# Design review: a minibinder against an Akkermansia thioester hydrolase

The target is a YbgC/YbaW family acyl-CoA thioester hydrolase from Akkermansia.

Target sequence: MNENYPCMPFVRTRQVAFHDTDASGVAHFTRLLCLVEEVEHEYLRSRGLEVLSPDCGWPRVHVEVDYSSSAGLGDWLSIELSLGHVGTSSLEWKFAVFHSERPVMQGRYVVVRVGRGGKPQAISEAEKECLISGFSKEGNACK

Starting binder: GPPRRFTAAELAQAERQVQSIARVQLRREPGFESLNEPLAVEVEENPDNPLEAALRIDFRGYVFNFLLERDPDQEEIGLESIN

The two are predicted to dock like this:
């Protein structure tokens, strides 16, 4: 009760690399989305979930993005990821990308958990608990 | 070669990054919407693992924890929030 722990997104930093940019040195928006996906995968692994195997995938099925400003070669980005709606076999991810404190882009996307053959596969209650708890102080202990 | 400790420049960059991240978060809290002051950063290097350092900000009871890591294979430095 004596400390405030703000409701924090999962935040990772990434530097814009040459292969992320066009000839002008500006990061392409699809490359920025790939960086967000990498952060999503890091979060999933940190919570003990599989990311990619013959029996597991998380294809995107819906994406909404708003762009505020550009990012250039060598810029350090902070990538915020937070969990939205958790469905039977789907997850809503919310994200925001900053260069320093300047907004670059933000949005949301939905992924569906799939199993072998690409068929939707339910996310277990234990997996949901691990996913959700990572956004609270007590959840930092879930390995 | 053996893993090397973070340089002063690497730590200074991480300190700037965590301050920016914390200010963005704090501006979402009532009363801090216009926050633009420097935030004190406590840095704790791991004497048993030079590939890691912890950074902490405590601003008026709002606590932010971060892990700075060096990838031994790629020499890349990453920063992440710890909840």
């Amino acid at each position: 009760m004596n400390e405030n722990y703000p409701c924090m997104p999962f935040v990772r930093t990434r530097q814009v690399a040459f292969h992320d940019t066009d000839a002008s040195g500006v990061a392409h928006f699809t490359r920025l989305l790939c960086l967000v996906e990498e952060v999503e995968h890091e979060y999933l692994r940190s919570r003990g979930l599989e990311v990619l195997s013959p029996d597991c995938g998380w294809p995107r099925v819906h994406v909404e993005v708003d762009y505020s400003s550009s990012a250039g070669l060598g810029d350090w980005l902070s990538i915020e990821l937070s969990l939205g709606h958790v469905g039977t076999s789907s997850l809503e991810w919310k994200f925001a990308v900053f260069h320093s404190e300047r907004p670059v882009m933000q949005g949301r996307y939905v992924v569906v958990r799939v199993g072998r053959g690409g068929k939707p596969q339910a996310i277990s209650e234990a997996e949901k608990e691990c996913l959700i708890s990572g956004f609270s102080k007590e959840g930092n202990a879930c390995k | 070669g053996p893993p090397r400790r973070f340089t002063a420049a690497e730590l200074a960059q991480a300190e700037r990054q965590v301050q920016s991240i914390a200010r963005v978060q704090l501006r979402r809290e009532p009363g801090f919407e216009s926050l633009n002051e420097p935030l004190a950063v406590e840095v704790e290097e791991n004497p048993d693992n030079p590939l890691e350092a912890a950074l902490r900000i405590d601003f008026r009871g709002y606590v932010f924890n971060f892990l700075l890591e060096r990838d031994p294979d790629q020499e890349e430095i990453g920063l992440e929030s710890i909840n």

None of these binders has been made or assayed; all structures and binding effects are computed predictions.

## Helix 1 and the binder's strands

Step 1 makes two binder swaps in helix 1, V24→W and Q25→F. The valine rests against target F98 and E101, while the glutamine touches target M8 and P9 and hydrogen-bonds to target E80. This binder is predicted to be far weaker than the starting design, which stays. It has no reliable placement on the target. The aromatic rings may crowd the helix face, though neither can be blamed alone.

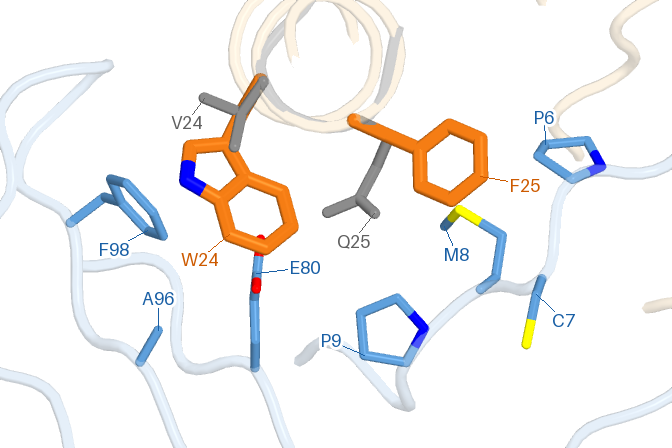
V24→W and Q25→F overlaid on the earlier pose near target M8, P9, E80 and F98, with old side chains gray, new ones orange and target residues blue. The close-ups each come from a single predicted structure, whose polar contacts are dashed; some don't hold up in repeat predictions, and the text doesn't count them.

Step 2 pairs Y62→E in strand 3 with L79→M in strand 4. The tyrosine contacts target N4, and the leucine lies against target T13, pairing with its backbone. Together the swaps sharply loosen predicted binding and are dropped. No dependable complex emerges, so contacts cannot show which swap is responsible.

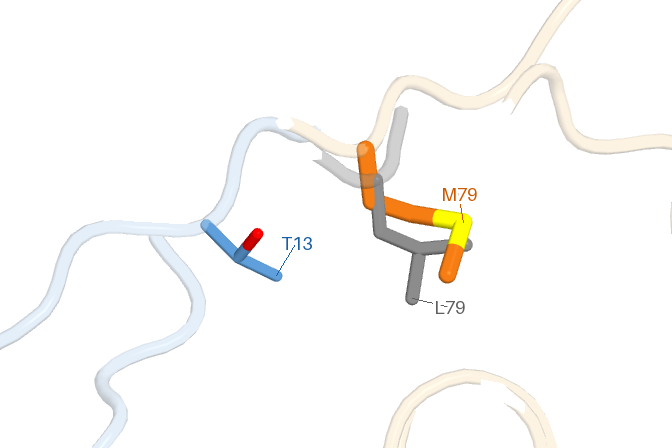
L79→M beside target T13.

Step 3 combines R23→P in helix 1 with G78→T in strand 4. The arginine forms a salt bridge with target E101, while the glycine grazes target T13. With both introduced, the predicted verdict is severe impairment, and neither is kept. The binding mode becomes uncertain. Proline removes the charge and may distort the helix, but threonine could also contribute.

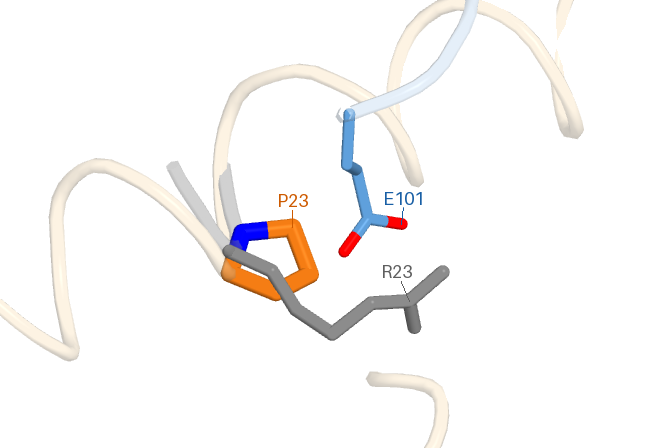
R23→P overlaid on the earlier pose beside target E101.

Step 4 tries G61→W in a loop and E80→F in strand 4. The glycine makes a backbone hydrogen bond with target N4, and binder E80 forms a salt bridge with target R12. Predicted affinity is about level, so the starting design stays. W61 only brushes target N4, while F80 lies against target F10 and R12. The added packing may offset the lost polar contacts.

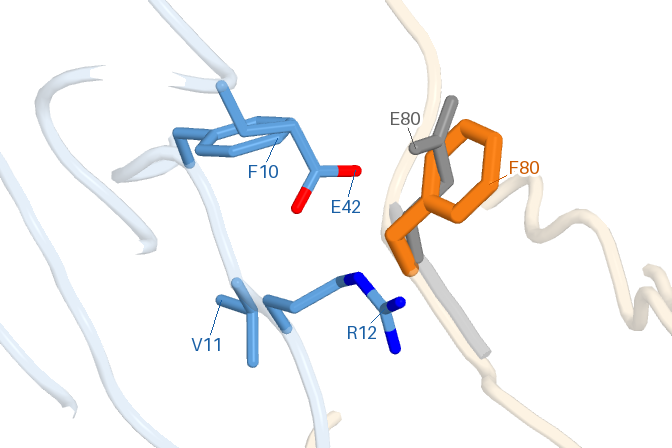
Binder E80→F among target F10, V11, R12 and E42.

Step 5 makes I77→A in strand 4, where the isoleucine only skims target W76. Carrying it, the binder is expected to be much weaker, and the swap is set aside. The variant finds no convincing position. With so little target contact to lose, the isoleucine may matter mainly for the binder's own fold.

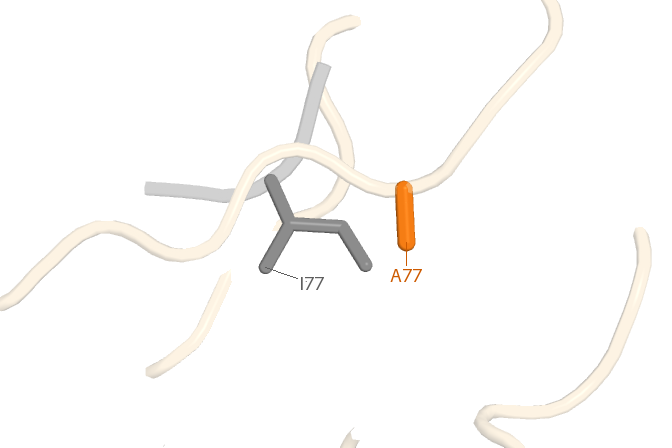
I77→A overlaid on the earlier pose, with no target residue close enough to draw.

Step 6 changes strand 3 with Y62→T and E69→R. The tyrosine leans on target N4, and the glutamate has no lasting target contact. This binder is predicted to be comparable to the best design so far and is not adopted. T62 hydrogen-bonds to target N4 and touches target P6, while R69 finds no regular partner. An aromatic ring thus seems dispensable at binder position 62.

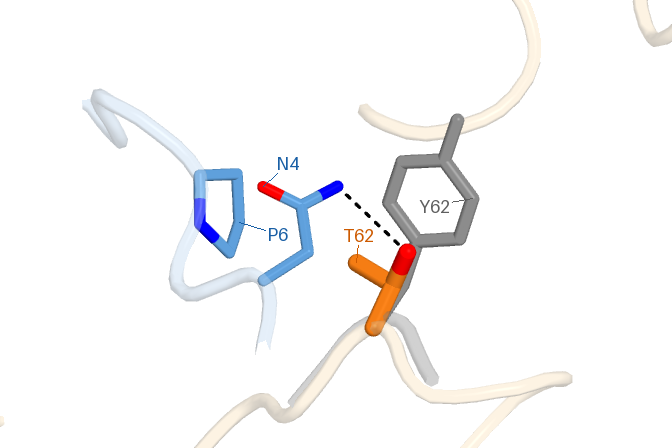
Y62→T beside target N4 and P6.

Step 7 joins Q17→L in helix 1 with S81→V in strand 4. The glutamine lightly touches target T13 and W76, and the serine hydrogen-bonds to the backbone of target P9 and V11. The pair roughly preserves predicted binding and is not carried forward. L17 settles against target W76, and V81 against target M8 and V11. These nonpolar contacts may compensate for the lost hydrogen bonds.

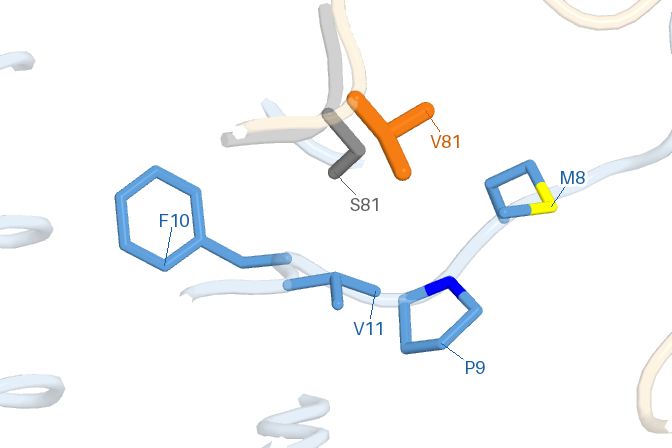
S81→V alongside target M8, P9, F10 and V11.

Step 8 makes binder E80→L alone, replacing the glutamate that lies along target R12 and pairs with its charge. The predicted verdict is improvement, and this becomes the best design so far. L80 contacts target F10 and R12, and binder E69 takes up a salt bridge with that arginine. Binder S20 loses its hydrogen bond to target S100, and binder Q25 leaves target M8. The likely benefit is added nonpolar packing while R12 keeps an acidic partner. Phenylalanine reaches the same patch in step 4 without a net gain, but its effect there is mixed with that of G61→W.

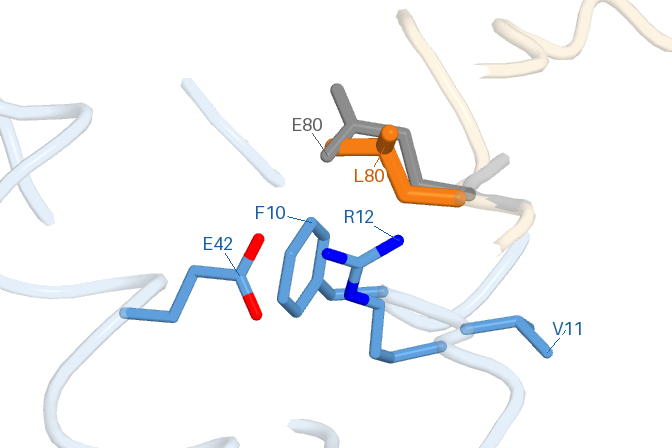
Binder E80→L among target F10, V11, R12 and E42.

## Around target E101 and the target's N-terminus

Step 9 puts V24→R into the design carrying L80, replacing the helix valine that sits against target F98 and E101. The variant shows a large loss of predicted affinity and is dropped. R24 keeps the F98 contact, forms salt bridges with target E80 and E101, and hydrogen-bonds to the backbone of target S100. However, binder R28 loses its bridge to target E80, and binder I21 and R23 lose packing against target S78 and E101, respectively. The long arginine appears to make its contacts at its neighbors' expense.

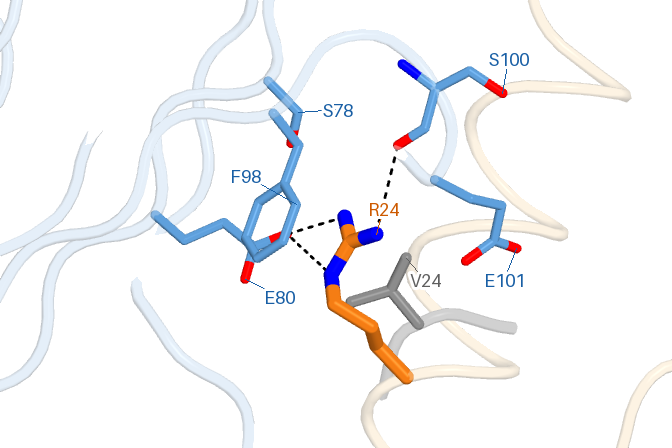
V24→R among target S78, E80, F98, S100 and E101.

Step 10 makes G61→S, at a loop glycine that now grazes target N2 and Y5. With serine, the binder is expected to be far weaker than the best design so far, so glycine stays. No trustworthy pose results. The contacts do not explain this, and a strict need for glycine would not fit the tryptophan tolerated in step 4.

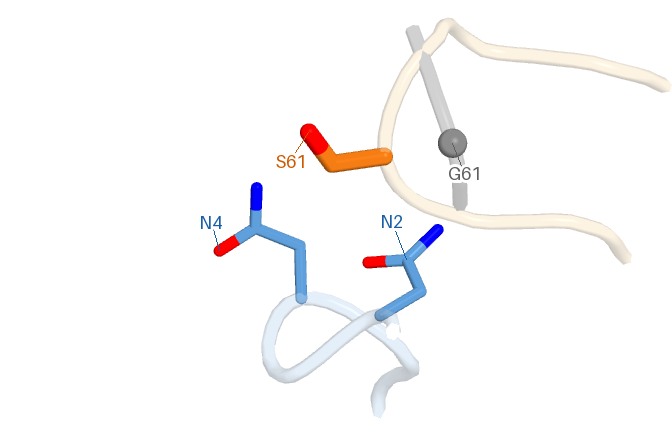
G61→S overlaid on the earlier pose near target N2 and N4.

Step 11 tries S20→R in helix 1, where the serine touches and hydrogen-bonds to target E101. This binder is predicted to be much weaker and is discarded. Its placement is unresolved. Despite the complementary charge, arginine may be too long for a site that serine fits closely.

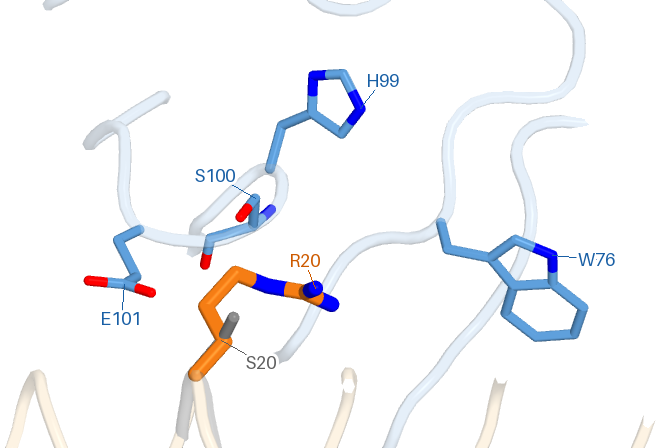
S20→R overlaid on the earlier pose near target W76, H99, S100 and E101.

Step 12 makes V63→T in strand 3, where the valine rests on target Y5. The swap loosens predicted binding and is not kept. T63 holds no persistent target contact. Threonine has nearly the shape of valine, so trading a methyl for a hydroxyl probably suits the aromatic neighbor poorly.

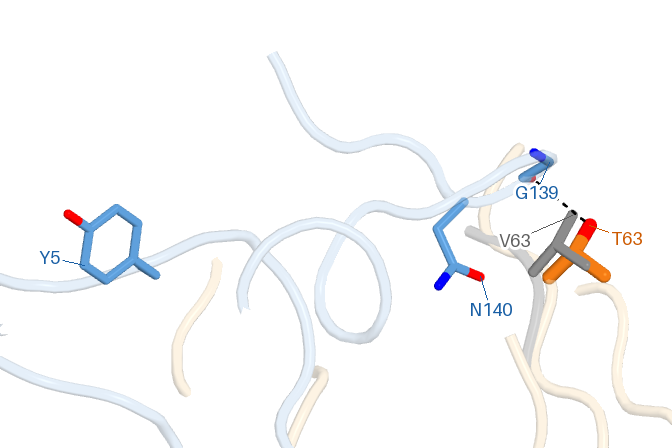
V63→T near target Y5, G139 and N140.

Step 13 tries V63→L at the same contact with target Y5. The predicted verdict is heavy impairment, and valine remains. L63 still lies against Y5, so the contacts offer no explanation. Taken with threonine, the result suggests a preference for a side chain that is both nonpolar and β-branched, a shape that suits strands.

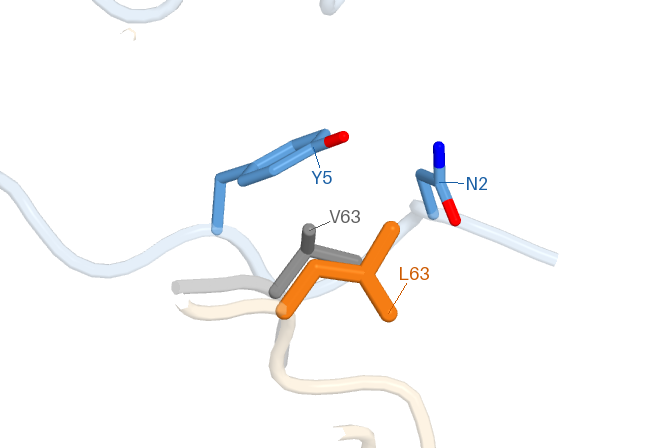
V63→L near target N2 and Y5.

## Strand 4 and the face of helix 1

Step 14 combines E76→Q and L80→V in strand 4. The glutamate has no stable target partner, and the leucine contacts target F10 and R12. The variant gains predicted affinity and becomes the best design so far. Q76 likewise has no partner, and V80 keeps the leucine's contacts. Binder Q25 loses its hydrogen bond to target E80, and binder F64 leaves target P6. Valine's preference for strands or the removal of a negative charge might help, but neither swap is tested alone.

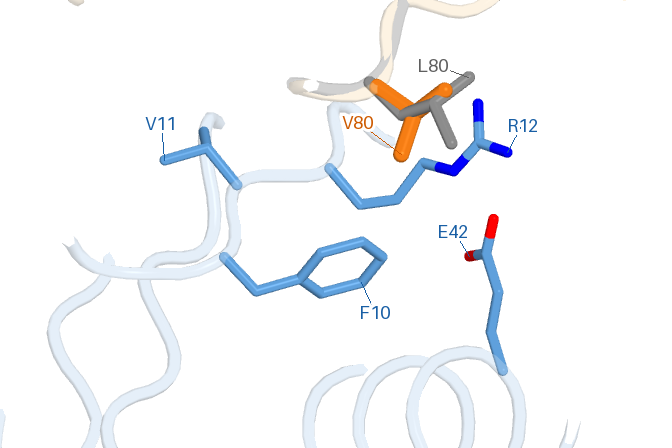
Binder L80→V among target F10, V11, R12 and E42.

Step 15 makes V24→R in the design carrying Q76 and V80, where the helix valine still meets target F98 and E101. The binder is expected to be far weaker, so V24 stays. The pose shifts: R24 bridges to target E80 and contacts target F98 and S100. Binder R56 gains a salt bridge with target E3 and binder G61 a backbone bond with target N4, but binder D58 brings a like charge near E3. Binder I21, R23 and R28 lose the same contacts as in step 9, again suggesting that arginine disrupts its neighbors.

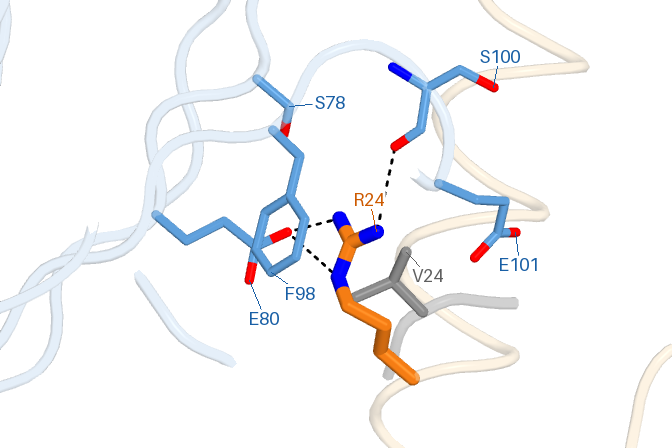
V24→R with target S78, E80, F98, S100 and E101.

Step 16 makes I21→V in helix 1, where the isoleucine spans target V11 and S78. This binder is predicted to be weaker and is not retained. V21 reaches only V11. Binder Q25 and S81 regain hydrogen bonds to target E80 and P9, and binder F66 meets target M8, but these apparently do not make up for the shorter reach.

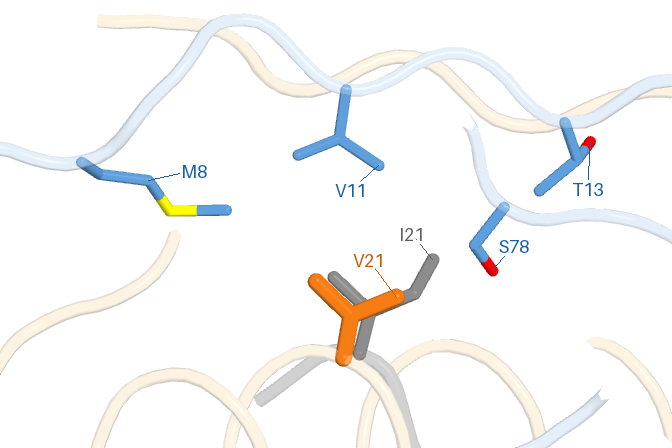
I21→V among target M8, V11, T13 and S78.

Step 17 pairs Q25→Y in helix 1 with V80→L in strand 4. The glutamine touches target P9, and the valine target F10 and R12. The swaps loosen predicted binding, and neither is kept. Y25 covers target M8 and P9, L80 retains the valine's partners, and binder S81 gains contacts with M8 and the P9 backbone. These added contacts do not explain the decline, and either swap could cause it.

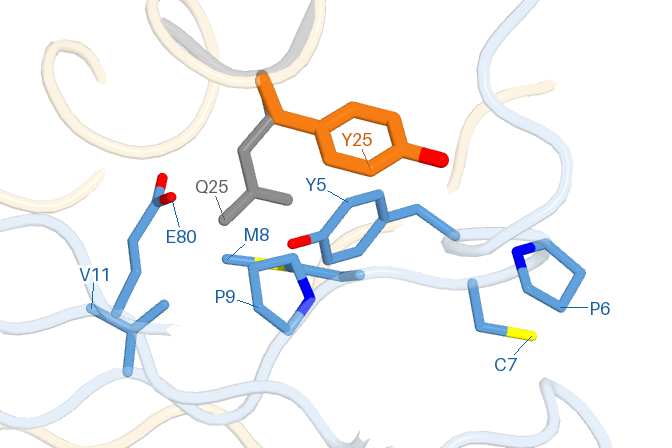
Q25→Y near target Y5, M8, P9, V11 and E80.

## The whole interface

The best design overall comes from step 14. It differs from the start by E76→Q and E80→V and is predicted to bind far better, with a confidently modelled interface.

Final binder: GPPRRFTAAELAQAERQVQSIARVQLRREPGFESLNEPLAVEVEENPDNPLEAALRIDFRGYVFNFLLERDPDQEQIGLVSIN

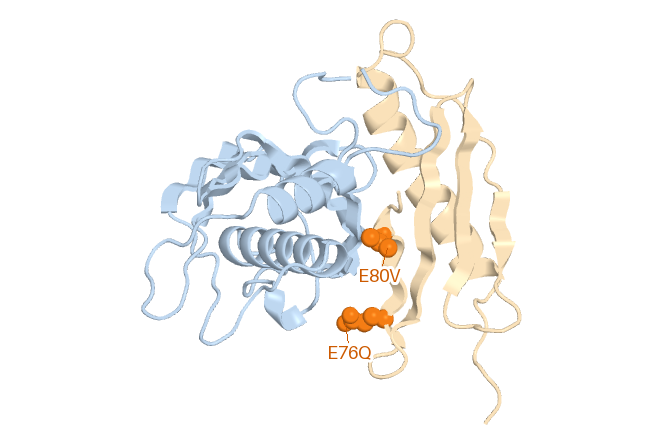
The final complex, with the target pale blue, the binder pale orange and side chains that differ from the start as orange spheres.

The predictions favor a binder strand that pairs with the backbone of target V11 and T13, here through S81 and L79. Between them, binder position 80 does best with an aliphatic side chain against target F10 and R12, while binder E69 supplies the countercharge. On helix 1, they favor compact S20 and V24 near target E101, the full reach of I21 across target V11 and S78, and the arginines that meet the target's acids: R23 and R27 for E101, and R28 for E80.

They argue against arginine at binder positions 20 and 24, paired aromatics at 24 and 25, and probably proline within the helix. Binder G61, V63 and I77 are worth keeping despite their light target contacts, since even small swaps there can cost much predicted affinity.